# A nanobody against a polyhydroxyalkanoic acid system protein

The target is a polyhydroxyalkanoic acid system protein from Gammaproteobacteria, or possibly one domain of it. The modelled site was largely helical, with a hydrophobic patch bordered by polar and charged side chains.

Target sequence: MTRITIERSHNLGIEEARQRAQVLADRLSSQYDVRCSWNGDCLEFKRSGADGRIEVGDDSVRVELKLGLLLSALGSTIRREIENTLDKSLQA

Starting nanobody (VHH) sequence: EVQLVESGGGQVETGGSLRLSCQASGSISRFSVMAWFRQRPGKEREFVAKIETSDGSTTYGSSVKGRFTISRDNAKSTVYLQMNSLKPEDTAVYYCFAFSLARESWGQGTQVTVSS

Backbone model:
Amino acid sequence: MTRITIERSHNLGIEEARQRAQVLADRLSSQYDVRCSWNGDCLEFKRSGADGRIEVGDDSVRVELKLGLLLSALGSTIRREIENTLDKSLQA
Amino acid sequence: EVQLVESGGGQVETGGSLRLSCQASGSISRFSVMAWFRQRPGKEREFVAKIETSDGSTTYGSSVKGRFTISRDNAKSTVYLQMNSLKPEDTAVYYCFAFSLARESWGQGTQVTVSS
């Protein structure tokens, strides 16, 4: 079981960052398997083979992903794609 | 959706070779990685090999490293698995898998049987 944690800073403010977190969560899940819910400023989502959460702050975003057995084999690929997606998503 | 179709499976004797192909119905460049998994009798599906779309780097499962080679032809939207020095333990259904965070696709699988 592989866990991925990635954190980035932003200068968007929390309301814009929350909107971008929803877009990121949609990309981190299959379109038909997405189950997302907000718990405070933390967006939790599930997809086949992975559980994830996105913690949104005023000036930072933290993505945590827990991979099942099959997707753990692709952990380095998944980490890189999250980093790239997060970097693009947080540009002002 | 991209469809993946495997071919090249069959029966071969121990020590033999086979080359599997995975034909995609669309561009494979839209995925982050192309991979092969296999399911041996009575076992769960396990990782065999992957090739990264961005730079072509490859990674192999420990049981196949040195014997199997994954490759691709982007112009043909095809991924290959060259399997050398085959052992009875390699007997499995082999699945092609295309993955990105936004989408994924599995092939239907092709049977490889390695006899003594």

Residues are numbered sequentially along each chain, without an antibody numbering scheme. The site included target leucines L70, L71 and L74, the helical stretch from S76 to T85, helical R27, L28 and Q31, loop residue Y32 and strand residue R47.

All structures and effects on binding described here came from a structure prediction model, and none was measured in a laboratory. Each trial made substitutions in the binder's best design so far, called the baseline.

## CDR3 and CDR2 against the helices

Trial 1 made L101P in CDR3, where the leucine had packed against target L28, E81 and I82 and formed a backbone hydrogen bond to E81. The result was a large predicted loss. Proline touched E81 and made a backbone bond to target Y32, but the other interactions disappeared. Its short reach and lack of an amide hydrogen probably both mattered.

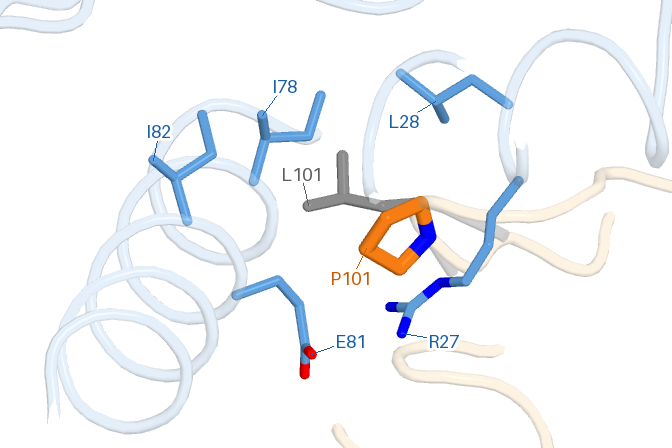
L101P beside target L28, E81 and I82, with the old side chain gray, the new one orange and target residues blue. Each close-up shows one of several predicted models, with close polar atoms joined by dashes; a bond that most other predictions lack is treated as absent in the text.

Trial 2 returned to the starting design with K50A. This CDR2 lysine had lain against target L74 and hydrogen-bonded to S76 and T77. Predicted affinity decreased. Alanine only grazed L74 and made neither bond, suggesting that lysine served twice, through its hydrocarbon stem and its amino tip.

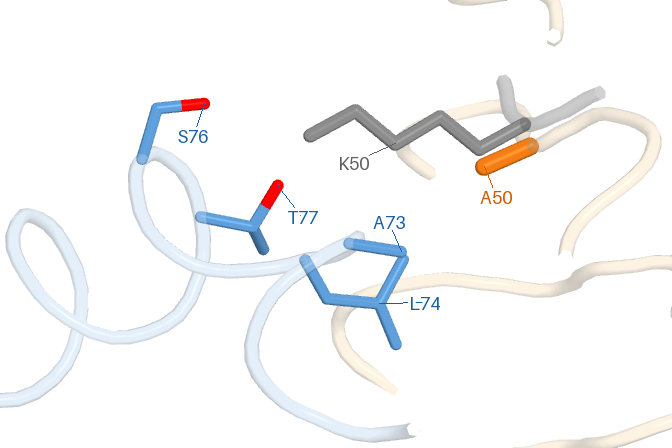
K50A with target L74, S76 and T77.

Trial 3 introduced A102F in CDR3, replacing an alanine whose backbone bonded to that of target R27. The substitution gave a predicted gain and became the baseline. The backbone bond gave way to packing against target R27, L28 and T85. The ring probably covered nonpolar surface that a methyl group could not reach.

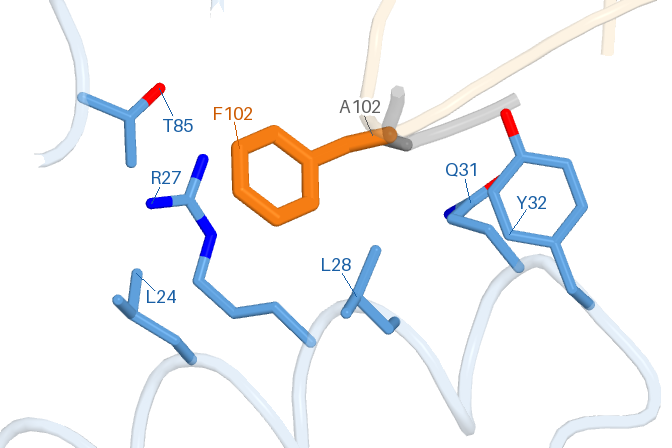
A102F with target R27, L28 and T85.

Trial 4 tested S100Y, at a CDR3 serine with a backbone hydrogen bond to target Y32. The variant scored far below the baseline. The new tyrosine merely brushed target E81 and lacked that bond, while binder L101 lost its packing on E81 and I82. The bulky ring may have displaced the loop.

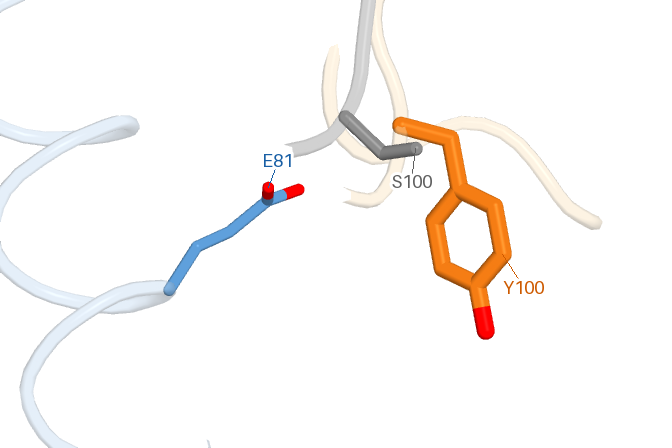
S100Y near target E81.

## CDR1 and the neighbouring loops

Trial 5 combined V33L/K50T/E104D. Binder V33 had touched target T77, K50 had contacted L74 and S76, and E104 had packed on Y32 and formed a salt bridge with R47. These changes were predicted to destabilize the complex greatly. L33 added contact with target L74 and D104 kept the salt bridge, but T50 no longer bonded to S76, and binder L101 lost its backbone bond to E81. The missing bonds may have contributed, although no substitution could be singled out.

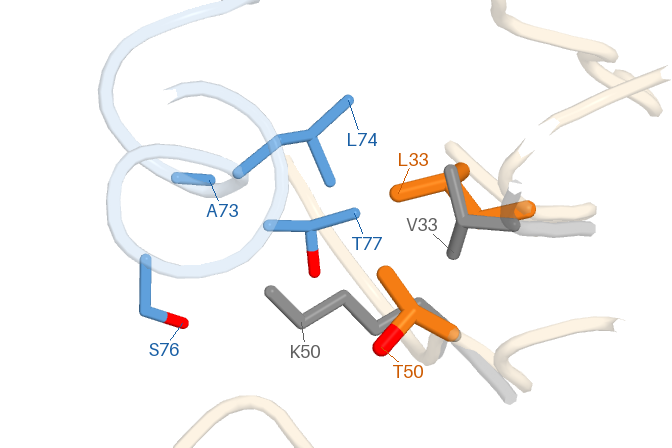
K50T and V33L with target L74, S76 and T77.

Trial 6 made S32Y/K50L/R103Q. Binder S32 had hydrogen-bonded to target E81, K50 had engaged L74 and S76, and R103 had only skimmed Q31 and Y32. The variant was far inferior by the score. The model could not place it confidently, so its contacts offered no explanation.

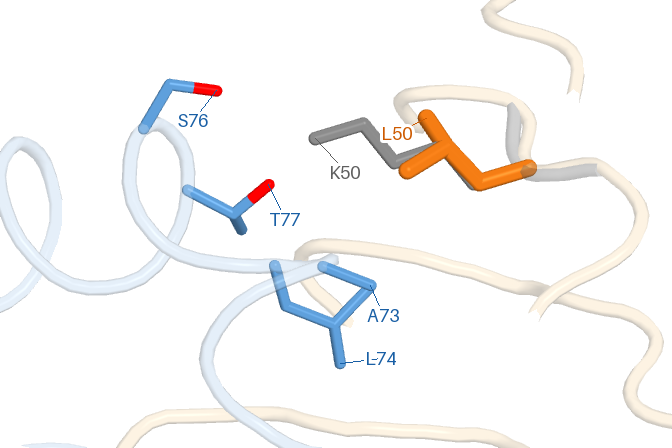
K50L laid onto the earlier design's pose, with target L74, S76 and T77.

Trial 7 changed that CDR1 serine alone with S32R, replacing its hydrogen bond partner for target E81 with a long, positive side chain. Predicted affinity fell sharply. Arginine did form a salt bridge with E81, but binder F97 lost target L71 and binder L101 lost I82. Accommodating it seems to have cost more in hydrophobic packing than the charge pair returned.

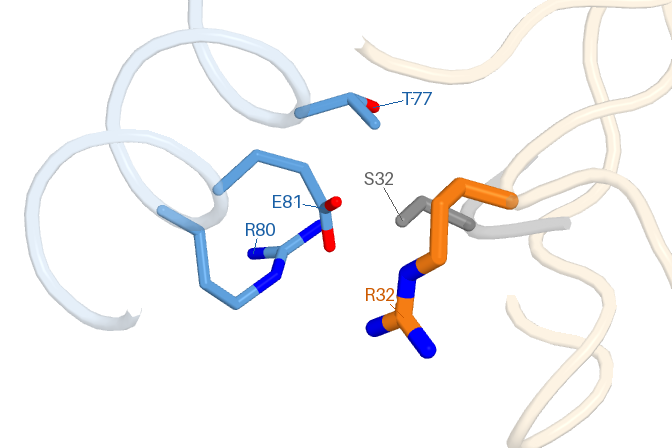
S32R with target T77, R80 and E81.

Trial 8 brought together S32A/L101I/R103M. Binder S32 had bonded to target E81, L101 had packed on E81 and I82 with backbone bonds to Y32 and E81, and R103 had lightly touched Q31 and Y32. This combination scored above the baseline and replaced it. A32 packed on target E81, I101 kept the leucine's interactions, and M103 added a backbone bond to target Y32. A better-seated CDR3 was a plausible cause, but the credit belonged to the set.

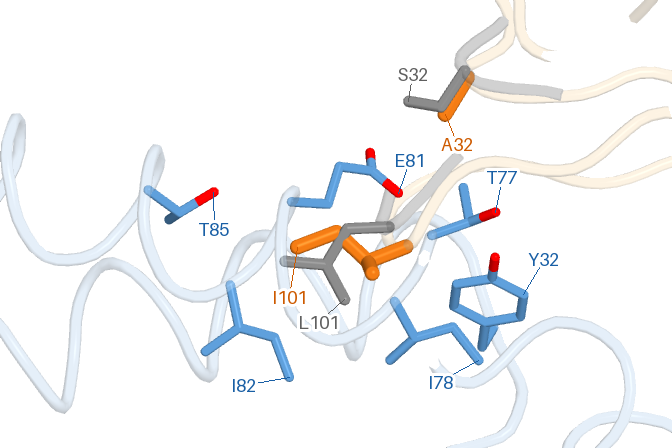
L101I and S32A with target Y32, E81 and I82.

## The charged rim and nearby packing

Trial 9 applied E52N/F102G/E104G. Binder E52 had packed on and bonded to target T77 and formed a salt bridge with R80, F102 had covered R27, L28 and T85, and E104 had engaged Y32 and R47. A large predicted loss followed. N52 kept the T77 bond and G104 made a backbone bond to Y32, but both salt bridges vanished and G102 scarcely reached the target. Lost charge pairs, lost packing and a more flexible loop could all have contributed.

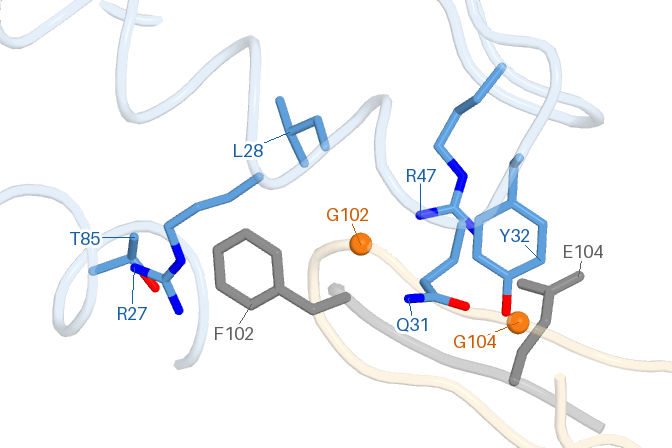
F102G and E104G with target R27, L28, Y32, R47 and T85.

Trial 10 tried E52D/F97N/F99V. Binder E52 had engaged target T77 and R80, while both CDR3 phenylalanines had rested on L71 and L74, with F99 also reaching I78. The design scored far below the baseline and had no reliable placement. Removing two rings from a hydrophobic patch was a likely cause, though the shorter acid could also have mattered.

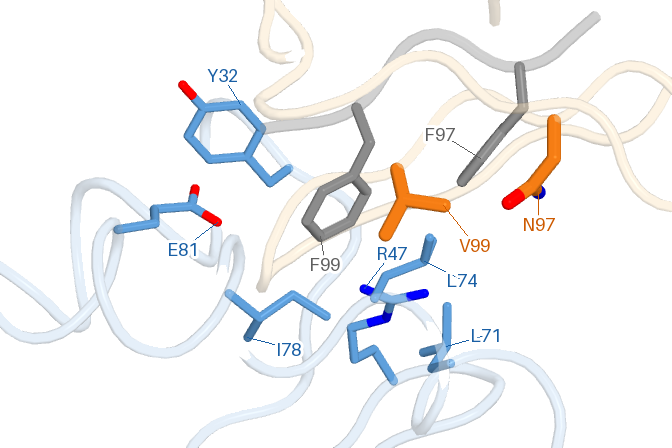
F99V and F97N with target L71, L74 and I78.

Trial 11 examined E104Y alone, at the glutamate that packed on target Y32 and paired with R47. It was predicted to destabilize the complex severely. The tyrosine still packed on Y32, but the salt bridge was gone. This pointed to the negative charge as the useful feature at binder position 104.

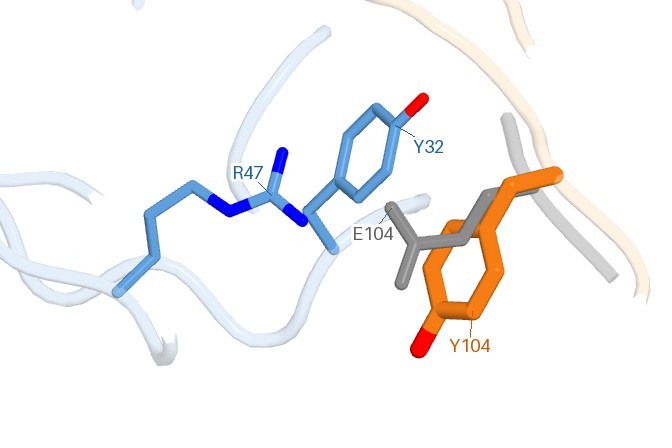
E104Y with target Y32 and R47.

Trial 12 made A32N/K50T/I101D. Binder A32 had touched target E81, K50 had contacted L74, S76 and T77, and I101 had packed on E81 and I82. Predicted affinity decreased greatly. N32 gained a hydrogen bond to E81, but T50 lost the lysine's bonds and D101 put a negative charge beside that same target glutamate. Repulsion and lost packing probably added to the cost of shortening position 50.

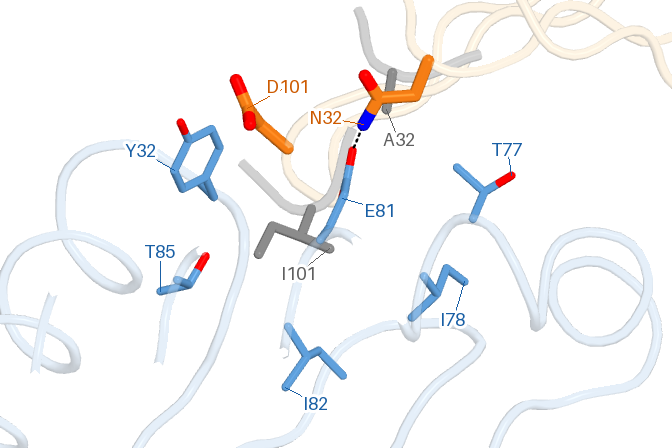
I101D and A32N with target E81 and I82.

## The hydrophobic patch and its edges

Trial 13 combined A32S/V33L/I101L. Binder A32 had met target E81, V33 had packed on L74 and T77, and I101 had lain against E81 and I82. The variant was much inferior by the score. The new residues kept this packing, but L101 made its backbone bond to target R47 instead of Y32 and E81, and binder F102 lost T85. Because serine and leucine had occupied positions 32 and 101 in earlier baselines, V33L was a suspect, though it was never tested alone.

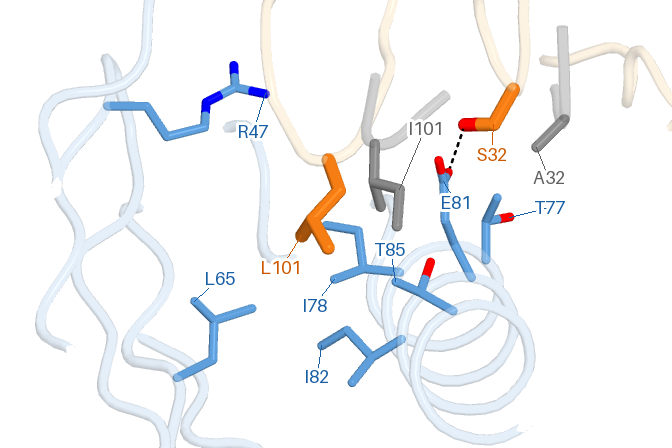
I101L and A32S with target R47, E81 and I82.

Trial 14 tested K50T/E52S/F102A. The two CDR2 residues had engaged target L74, S76, T77 and R80, and F102 had packed on R27, L28 and T85. The predicted loss was large, and the model found no dependable arrangement for the complex. Shrinking side chains in two separate parts of the interface probably left too little support.

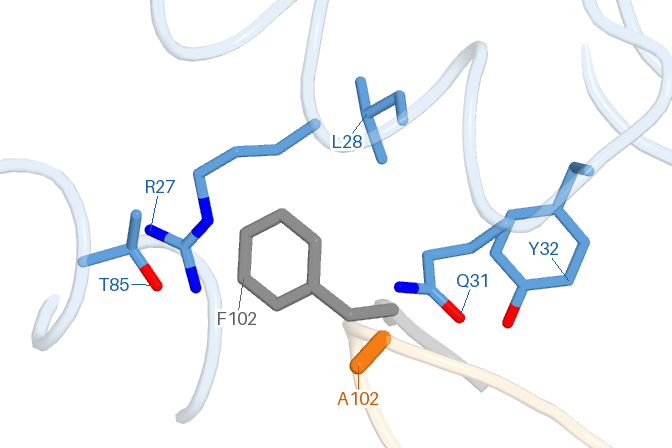
F102A laid onto the earlier design's pose, with target R27, L28 and T85.

Trial 15 made F97W, replacing the ring that rested on target L71 and L74. Predicted affinity dropped steeply. The binder shifted, W97 touched L74 and I78 instead, and binder K50 lost its bond to target S76. The larger ring apparently could not fit without moving the rest of the interface.

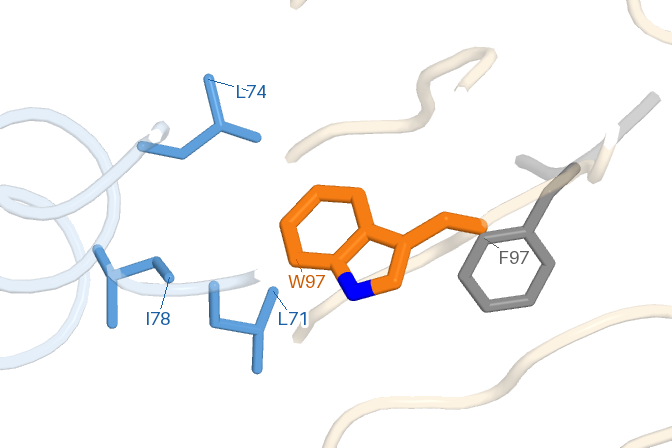
F97W with target L71, L74 and I78.

Trial 16 introduced F99L/F102R/M103Y. Binder F99 had covered target L71, L74 and I78, F102 had met R27, L28 and T85, and M103 had a backbone bond to Y32. This design scored well below the baseline. L99 kept only I78, R102 just grazed R27 and Q31, and Y103 made no stable contact. Reduced packing and two further lost CDR3 backbone bonds suggested that the loop had loosened.

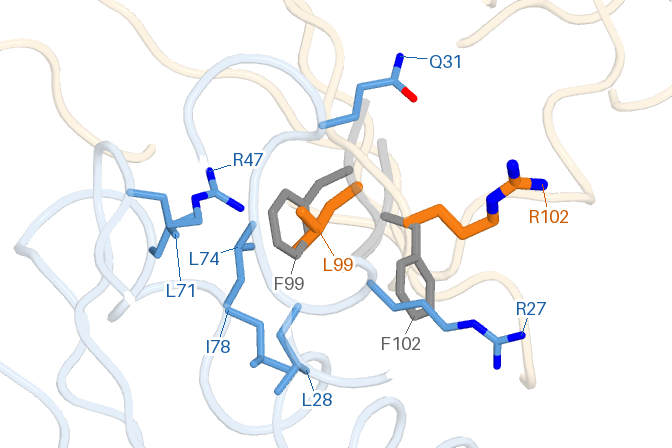
F102R and F99L with target R27, Q31, L71, L74 and I78.

Trial 17 made V33F/I101V/F102I, at residues that had packed, respectively, on target L74 and T77, on E81 and I82, and on R27, L28 and T85. The set was predicted to destabilize the complex strongly, and its placement was uncertain. All three replacements were hydrophobic, which suggested that size and shape mattered too.

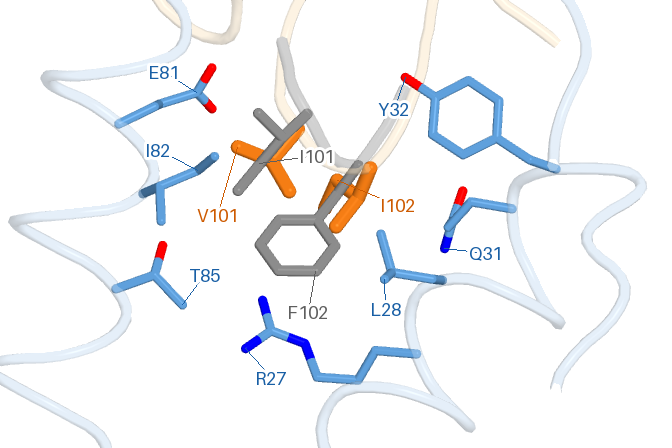
F102I and I101V laid onto the earlier design's pose, with target L28, E81, I82 and T85.

Trial 18 applied K50L/F99V/I101T. Binder K50 had engaged target L74, S76 and T77, F99 had covered L71, L74 and I78, and I101 had packed on E81 and I82. The variant was far inferior by the score, with no trustworthy model of the complex. Leucine could not supply lysine's hydrogen bonds, and the smaller CDR3 residues may have left gaps.

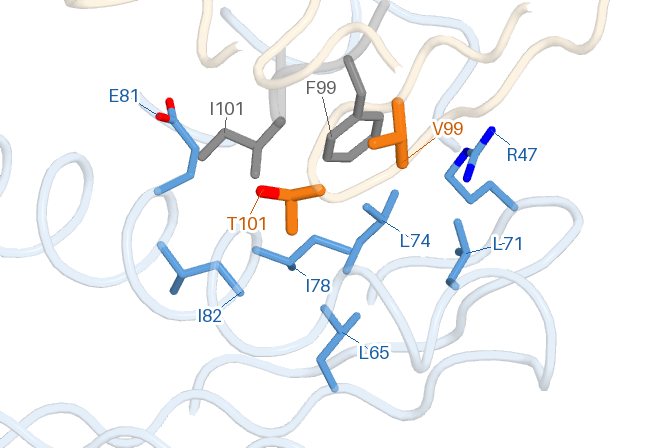
I101T and F99V with target L71, L74, I78, E81 and I82.

## The whole interface

The best design came from trial 8 and carried S32A/L101I/A102F/R103M. It scored above the starting nanobody, and its interface was predicted with confidence.

Final sequence: EVQLVESGGGQVETGGSLRLSCQASGSISRFAVMAWFRQRPGKEREFVAKIETSDGSTTYGSSVKGRFTISRDNAKSTVYLQMNSLKPEDTAVYYCFAFSIFMESWGQGTQVTVSS

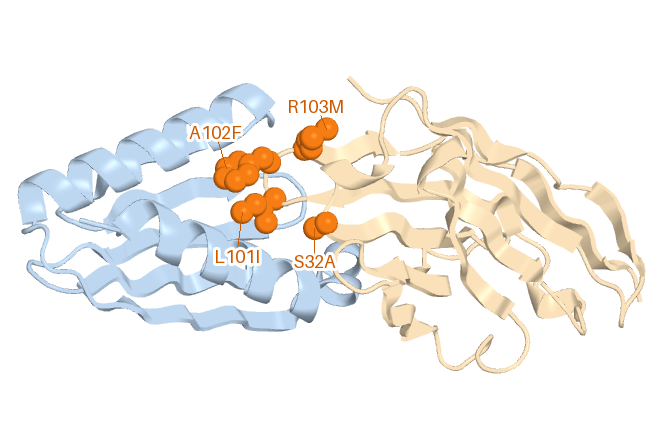
The final complex, with the target pale blue, the binder pale orange and side chains that differ from the start as orange spheres.

The predictions favored close-fitting hydrophobic side chains over the target's nonpolar surface: binder F97 and F99 on target L71 and L74, isoleucine or leucine at 101 against E81 and I82, and F102 on R27, L28 and T85. Framework F37, R45, F47 and W106 covered target L70 and A73, but were never varied.

Around this patch, they favored binder K50 reaching target S76 and T77, and an acid at 104 facing target R47. Binder E52 paired with target R80, although its value was never isolated. Small residues suited binder positions 32, 33 and 100, and CDR3 backbone bonds to target Y32 and E81 accompanied the best design.

The predictions argued against proline at 101, shortening K50, removing the charge at 104, and added bulk at 32, 97 or 100. Less directly, they disfavored an acid beside target E81 and loss of the CDR3 rings. A new contact, even a salt bridge, did not make up for disturbing the packing already in place.